User: The target is the preprotein translocase subunit SecB from an unclassified Thauera.

Target sequence: MLSLQSIYLRGGAMEMNEGFHPNLPGIRMLPLFRNADCKCSCNTTQLQAEDGAEQTLHWCQFISRFQFVYVRPKEDGSQHEEDEIETHRLASITAEIAAVYNLSGDALPDAETLHHWASNNVLLHTWPYWREYCHNTLLRMGLPVTMIPLISLAPPQGQDAAAE

Starting minibinder: MSDEKRKLTIIVNGKKTEYEVTKEEAMKLVREAFKKYGADPYSFSFFSHERIMKAMLDLGVEEVRINYDPDGDGKPDPPLLTFYGKER

Predicted starting complex, target first:
Amino acid sequence: MLSLQSIYLRGGAMEMNEGFHPNLPGIRMLPLFRNADCKCSCNTTQLQAEDGAEQTLHWCQFISRFQFVYVRPKEDGSQHEEDEIETHRLASITAEIAAVYNLSGDALPDAETLHHWASNNVLLHTWPYWREYCHNTLLRMGLPVTMIPLISLAPPQGQDAAAE
Amino acid sequence: MSDEKRKLTIIVNGKKTEYEVTKEEAMKLVREAFKKYGADPYSFSFFSHERIMKAMLDLGVEEVRINYDPDGDGKPDPPLLTFYGKER
């Protein structure tokens, strides 16, 4: 059983293009929402309780990486290729958000359990922190606030057609 | 209603493919695109993107790029998704 112990910002960066500031007249901006899946590490730590008893702590840390980018639109309206994202970048916000879970069992989870946990619980637990970080960082940079959308807590909606 | 089709462009390794798909079909296409690359038990799973993809489709995103080597070093990395929002 995994129980949430902490969520924290493990790394963060904000950058602006040297030739850009938010009050340039006529500037157009395209928001890009970027994410990679998280990485997991699971560990065992030996602890000594206040009464001198030896305890074993099993814990897993999941590190999720998110990015938001404002890019200058291309004049022809076409989509940016990967190298064009960099050359058209006006501003970027990057976050590495960690979630740490303590294990109540005697064994580390198998890979299947970790994949399920990451895809559901880790994302649901860390996404609000990304939303808040991106929102407040955009405000601090003087940039227009683009709202990172909410994600659904409900099971995938394909089930509602079968519930009848 | 859930069967209403919409335009979706998916870009993989520089190749653009345009689809006219329902929301469920779009989520399936992205899931299949990730299936080849999400194998390491400590580097995560194509399924973590399903909830994000659904949220982006609800936002009205019509284009997504999948980059299977975001570091450019030729080594396996978790894929990077880029969702193209609306111009400001």

Advisor: The structures and binding effects discussed here all come from computer models, not measurements.

User: The first variant has S43D and Y68F, both in binder loops. S43 grazes target H115, and Y68 has no lasting contact. What does this do to the strength of the complex?

Advisor: It is predicted to strengthen it, so this becomes the reference, the best design so far. The backbone of D43 hydrogen-bonds to target H115, while F68 stays clear. Binder K16 also gains a salt bridge to target E81. Aspartate may steady the start of the adjoining helix, but neither change is tested alone.

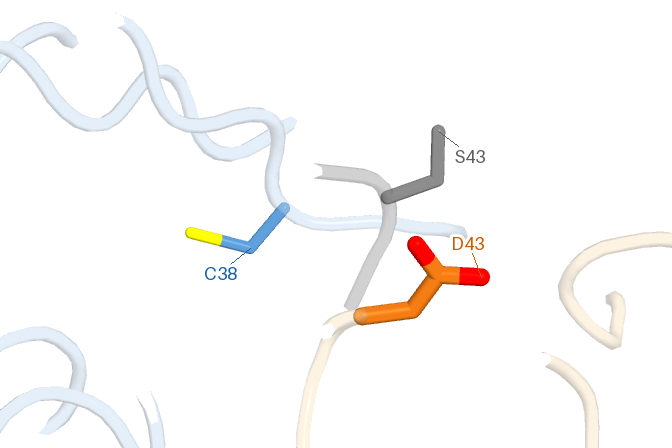
S43D near target C38, with the old side chain gray, the new one orange and target residues blue. The close-ups each come from a single predicted structure, whose polar contacts are dashed; only those that persist from model to model count as bonds in the text.

User: Next are I52Q and L81F. In the binder's second helix, I52 rests against target L123 and W127; in its fourth strand, L81 pairs backbones with target N35. Do these compromise recognition?

Advisor: Yes, predicted recognition suffers badly. No reliable bound arrangement emerges, so the new contacts are unknown. Polar glutamine may suit that greasy patch poorly, though the phenylalanine could also be responsible.

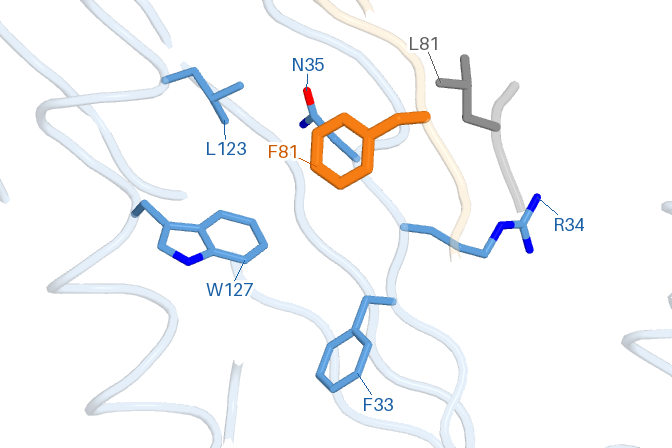
L81F with target F33, R34, N35, L123 and W127.

User: Binder F44, in the helix, touches target D37 and C38. Binder F83, in the fourth strand, meets target F33 through both backbone and side chain. Do F44Y and F83V do anything to binding at all?

Advisor: Yes, they weaken predicted binding greatly. Y44 lies against target C38, A118 and S119. V83 still holds target F33, but binder L59 loses touch with it. The smaller valine may leave that hydrophobic cluster underfilled.

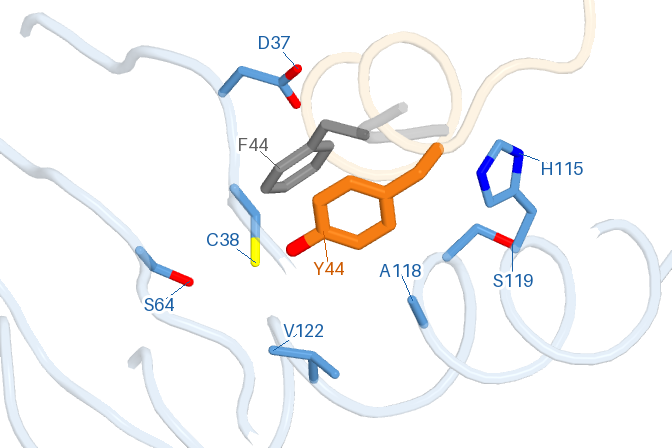
F44Y with target D37, C38, H115, A118 and S119.

User: Quick question: do L59F and E62L make the binder bind better? Its helix residue L59 contacts target F33 and P149, and its strand residue E62 brushes target Q79.

Advisor: No, predicted binding stays about the same, and the reference stands. F59 keeps only P149, and L62 makes no stable contact. Binder T9 gains a hydrogen bond to target Q79, so gains and losses may cancel.

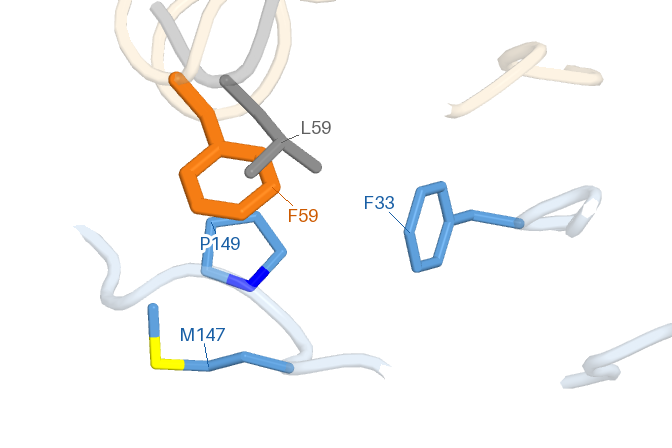
L59F with target F33, M147 and P149.

User: In the binder's loops, P79 only skims target N35, A36 and D37, and K86 skims target L30 and P31. What do P79A and K86S do to the strength of the complex?

Advisor: They weaken it sharply in the prediction. Both new residues remain marginal, and binder K16 loses its salt bridge to target E81. The local contacts don't explain so large a drop; perhaps proline helps position the neighboring strand.

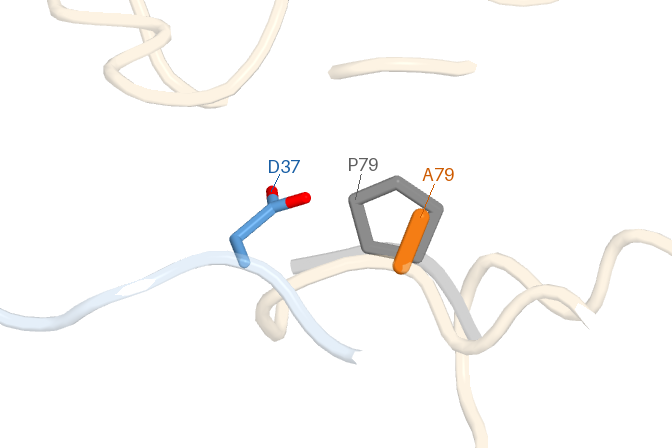
P79A beside target D37.

User: Binder L80, in the fourth strand, lightly touches target R34, N35 and E82. The binder's last residue, R88, pairs backbones with target M29 and leans on target Y70. Do L80P and R88Y compromise recognition?

Advisor: Yes, recognition is predicted to be much poorer. P80 meets target A36. Y88 keeps the old contacts, adds target P31 and P144, and hydrogen-bonds to target T146. Proline lacks a backbone NH and may distort the strand, outweighing those additions.

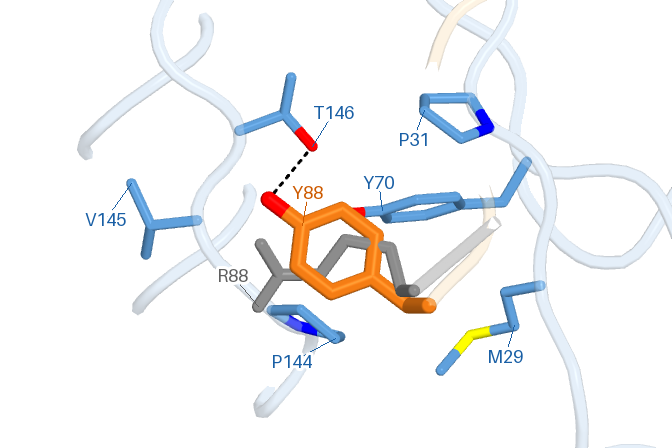
R88Y with target M29, P31, Y70, P144 and T146.

User: Now F44Y and F83V come with V61F. In the reference, F44 touches target D37 and C38, F83 holds target F33, and loop residue V61 grazes that same F33. Does this set affect binding at all?

Advisor: Yes, it weakens predicted binding, though less than the pair without V61F. Y44 spreads across target C38, C40, L114, H115 and A118, and F61 reaches target T146. V83 keeps only its backbone bond, and binder L59 again leaves target F33, consistent with an underfilled cluster.

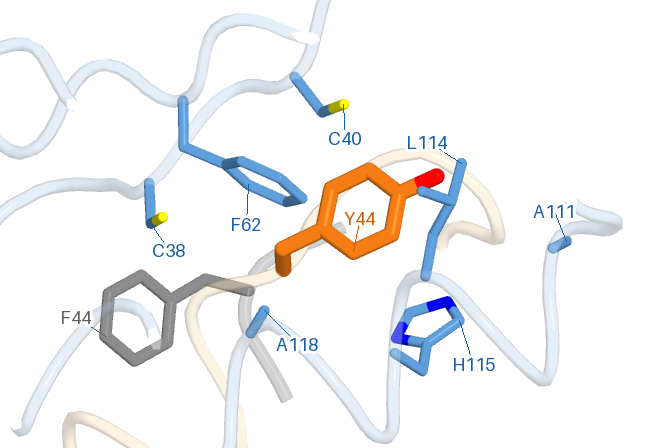
F44Y with target C38, C40, L114, H115 and A118.

User: Do F44Y, S45N and F47V make it bind better? All sit in the binder's helix, with F44 against target D37 and C38, S45 against target H115, and F47 against target S119.

Advisor: Yes, predicted binding goes up, and this is the new reference. Y44 and N45 both hydrogen-bond to the backbone of target C38. Y44 also nestles among target F62, H115, A118 and S119, N45 touches target D37, and V47 keeps S119. Polar groups plausibly suit the exposed backbone there. Credit is shared, but the result suggests that F83V hurt the earlier tyrosine variants.

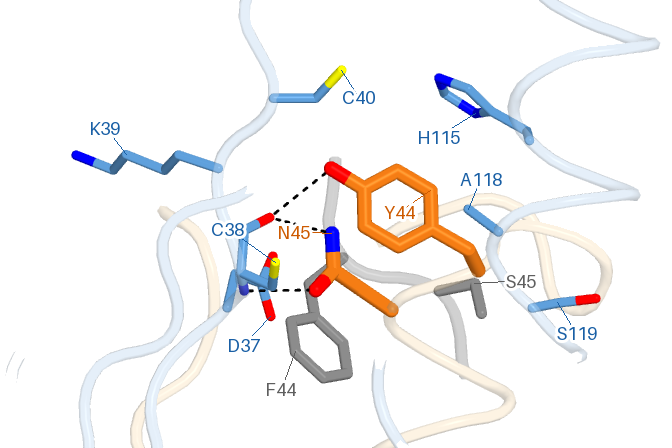
F44Y and S45N with target D37, C38, H115, A118 and S119, the old binder overlaid on the new pose.

User: Binder D43 now brushes target H115, I52 contacts target N35, L123 and W127, and R88 pairs backbones with target M29. What do D43Y, I52E and R88K do to the strength of the complex?

Advisor: The modelled complex is far weaker. Y43 finds no steady partner, E52 retains only W127, and K88 keeps its bond while resting on M29. Binder N45 also loses its hydrogen bond to target C38. Burying a charge at 52 is a likely cost, though not an isolated one.

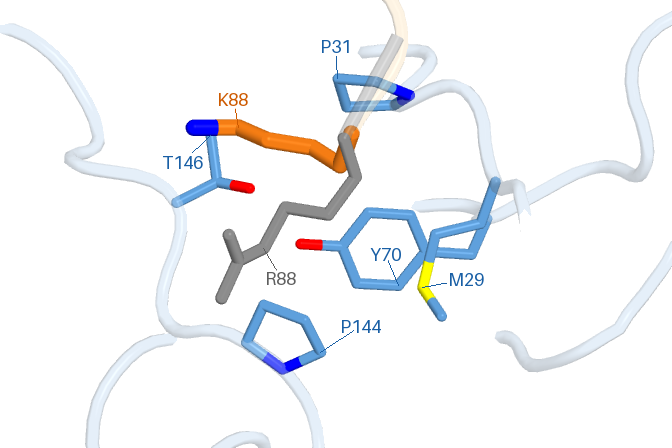
R88K with target M29, P31, Y70, P144 and T146.

User: Do I52F and E62S compromise recognition? Binder I52 sits against target N35, L123 and W127, while binder E62 hardly reaches target Q79.

Advisor: Yes, severely, according to the prediction. F52 keeps N35 and W127 but loses L123, and S62 has no lasting contact. Since replacing E62 was tolerated earlier, position 52 is the likelier cause. The site seems to need isoleucine's shape as well as its hydrophobicity.

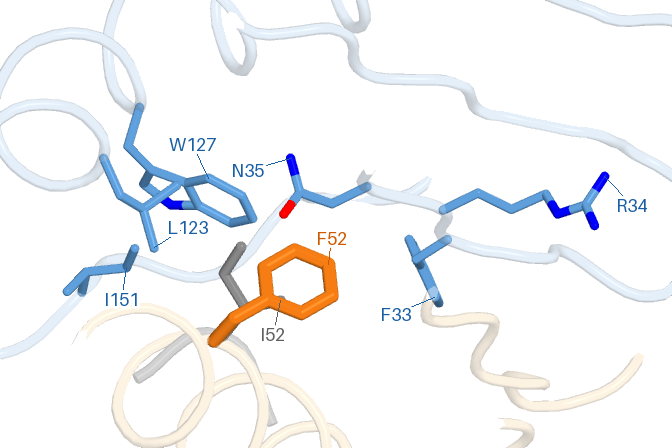
I52F with target N35, L123, W127 and I151.

User: Binder V47 touches target S119, H49 touches target A36 and hydrogen-bonds to target D37, and R88 bonds to the backbone of target M29. Do V47Y, H49N and R88V do anything to binding?

Advisor: Yes, predicted binding weakens. Y47 moves to target D37, and N49 loses regular contact. V88 keeps its backbone bond and lies against target M29, Y70 and P144. Those additions apparently cannot offset losing the histidine's grip or disturbing position 47.

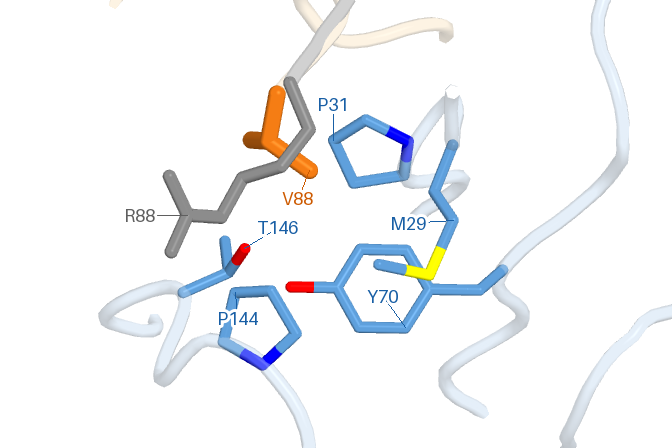
R88V with target M29, P31, Y70, P144 and T146.

User: Quick question: do N45H and E63D improve binding? Binder N45 touches target D37 and C38, bonding to the latter's backbone, and E63, in the binder's third strand, rests on target Q79.

Advisor: No, it is predicted to bind worse. H45 hydrogen-bonds to target D37 and touches K39, while D63 hydrogen-bonds to Q79. Binder F46 now bonds to target C38, but Y44 loses target H115 and S119, and V47 also loses S119. The larger histidine may shift this end of the helix.

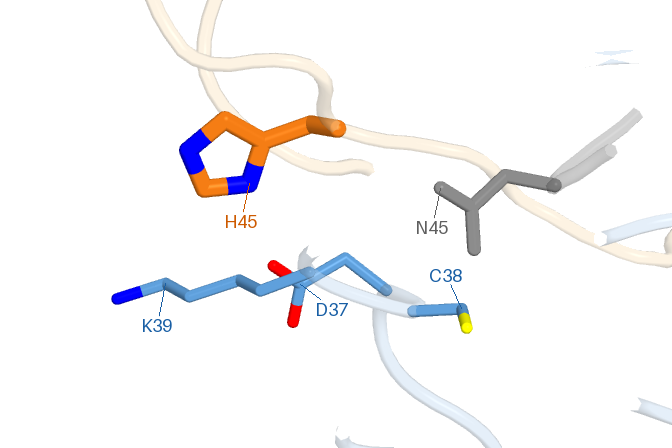
N45H with target D37, C38 and K39, the old binder overlaid on the new pose.

User: Binder E50, in the helix, touches target P156, and F83 holds target F33. Binder Y84 lies along target L32, Q79 and H80, bonding to the H80 backbone. What do E50D, F83W and Y84H do to the strength of the complex?

Advisor: A large weakening is predicted. D50 loses P156, while W83 keeps F33 and hydrogen-bonds to target N35. H84 keeps L32 and bonds to Q79, but loses H80. The shorter side chains may fall short of their partners, and tryptophan may crowd its site.

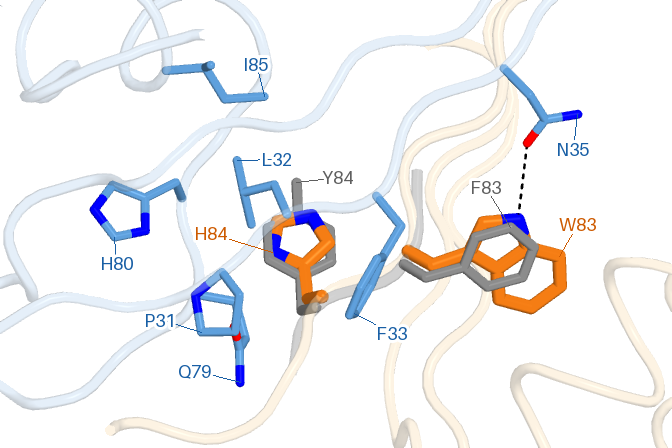
Y84H and F83W with target L32, F33, N35, Q79 and H80.

User: Do F83V and K86L compromise recognition? Binder F83 pairs with and leans on target F33, and binder K86 skims target L30 and P31.

Advisor: Yes, predicted recognition falls steeply, with no trustworthy pose from which to read contacts. Every variant carrying F83V has fared worse, suggesting that the ring matters, though both K86 replacements also accompany large losses.

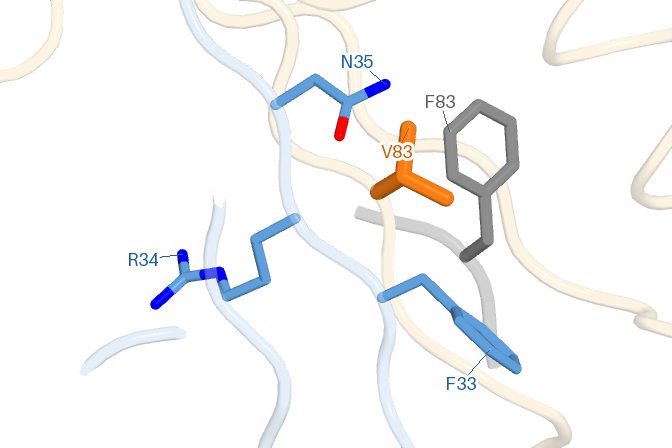
F83V with target F33, R34 and N35, the variant overlaid on the earlier design's pose.

User: Binder Y44 bonds to the backbone of target C38 amid F62, H115, A118 and S119. Binder E63 touches target Q79, and L81 pairs backbones with target N35. Do Y44W, E63D and L81V affect binding at all?

Advisor: Yes, they weaken it in the model. W44 contacts target C40, F62, H115 and A118 but gives up C38 and S119. D63 only grazes Q79, and V81 keeps its backbone bond. Losing the tyrosine's hydrogen bond may contribute, as may E63D, present in another weaker variant.

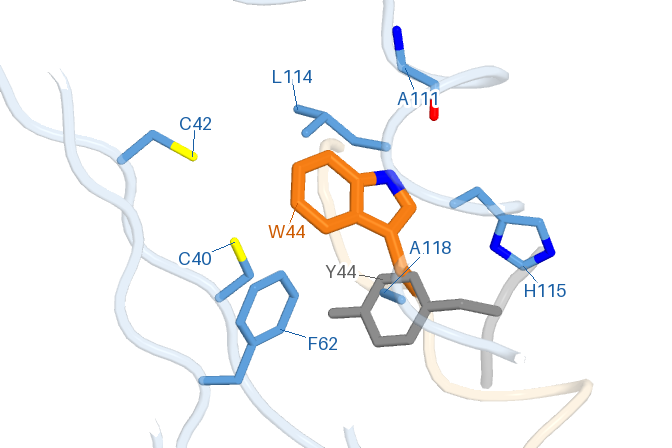
Y44W with target C40, F62, H115 and A118.

User: Which design is best overall, and what does this target want?

Advisor: The best carries S43D, F44Y, S45N, F47V and Y68F. It is predicted to bind far better than the start, with a confidently modelled interface.

Final sequence: MSDEKRKLTIIVNGKKTEYEVTKEEAMKLVREAFKKYGADPYDYNFVSHERIMKAMLDLGVEEVRINFDPDGDGKPDPPLLTFYGKER

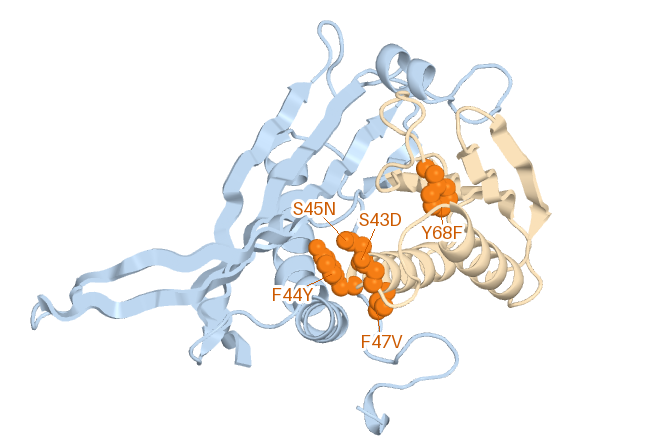
The whole final complex, with the target pale blue, the binder pale orange and side chains that differ from the start as orange spheres.

The predictions favor a binder strand paired with the target's backbone around P31 to N35, with phenylalanine at 83 against target F33 and tyrosine at 84 reaching target H80. Beside it, they favor a helix with isoleucine at 52 against target L123 and W127, and hydrophobic residues at 55, 56 and 59 covering target F33 and P149. Near target D37 and C38, they favor hydrogen-bonding side chains: tyrosine at 44, asparagine at 45 and histidine at 49. Binder K16 and R65 complement target E81.

Because the changes come in groups, the cautions are inferences. The predictions disfavor polar, charged or aromatic replacements at 52, valine or tryptophan at 83, proline at 80, and replacing P79 or K86. Extra contacts at 88 do not rescue predicted binding when the strand or helix is disturbed.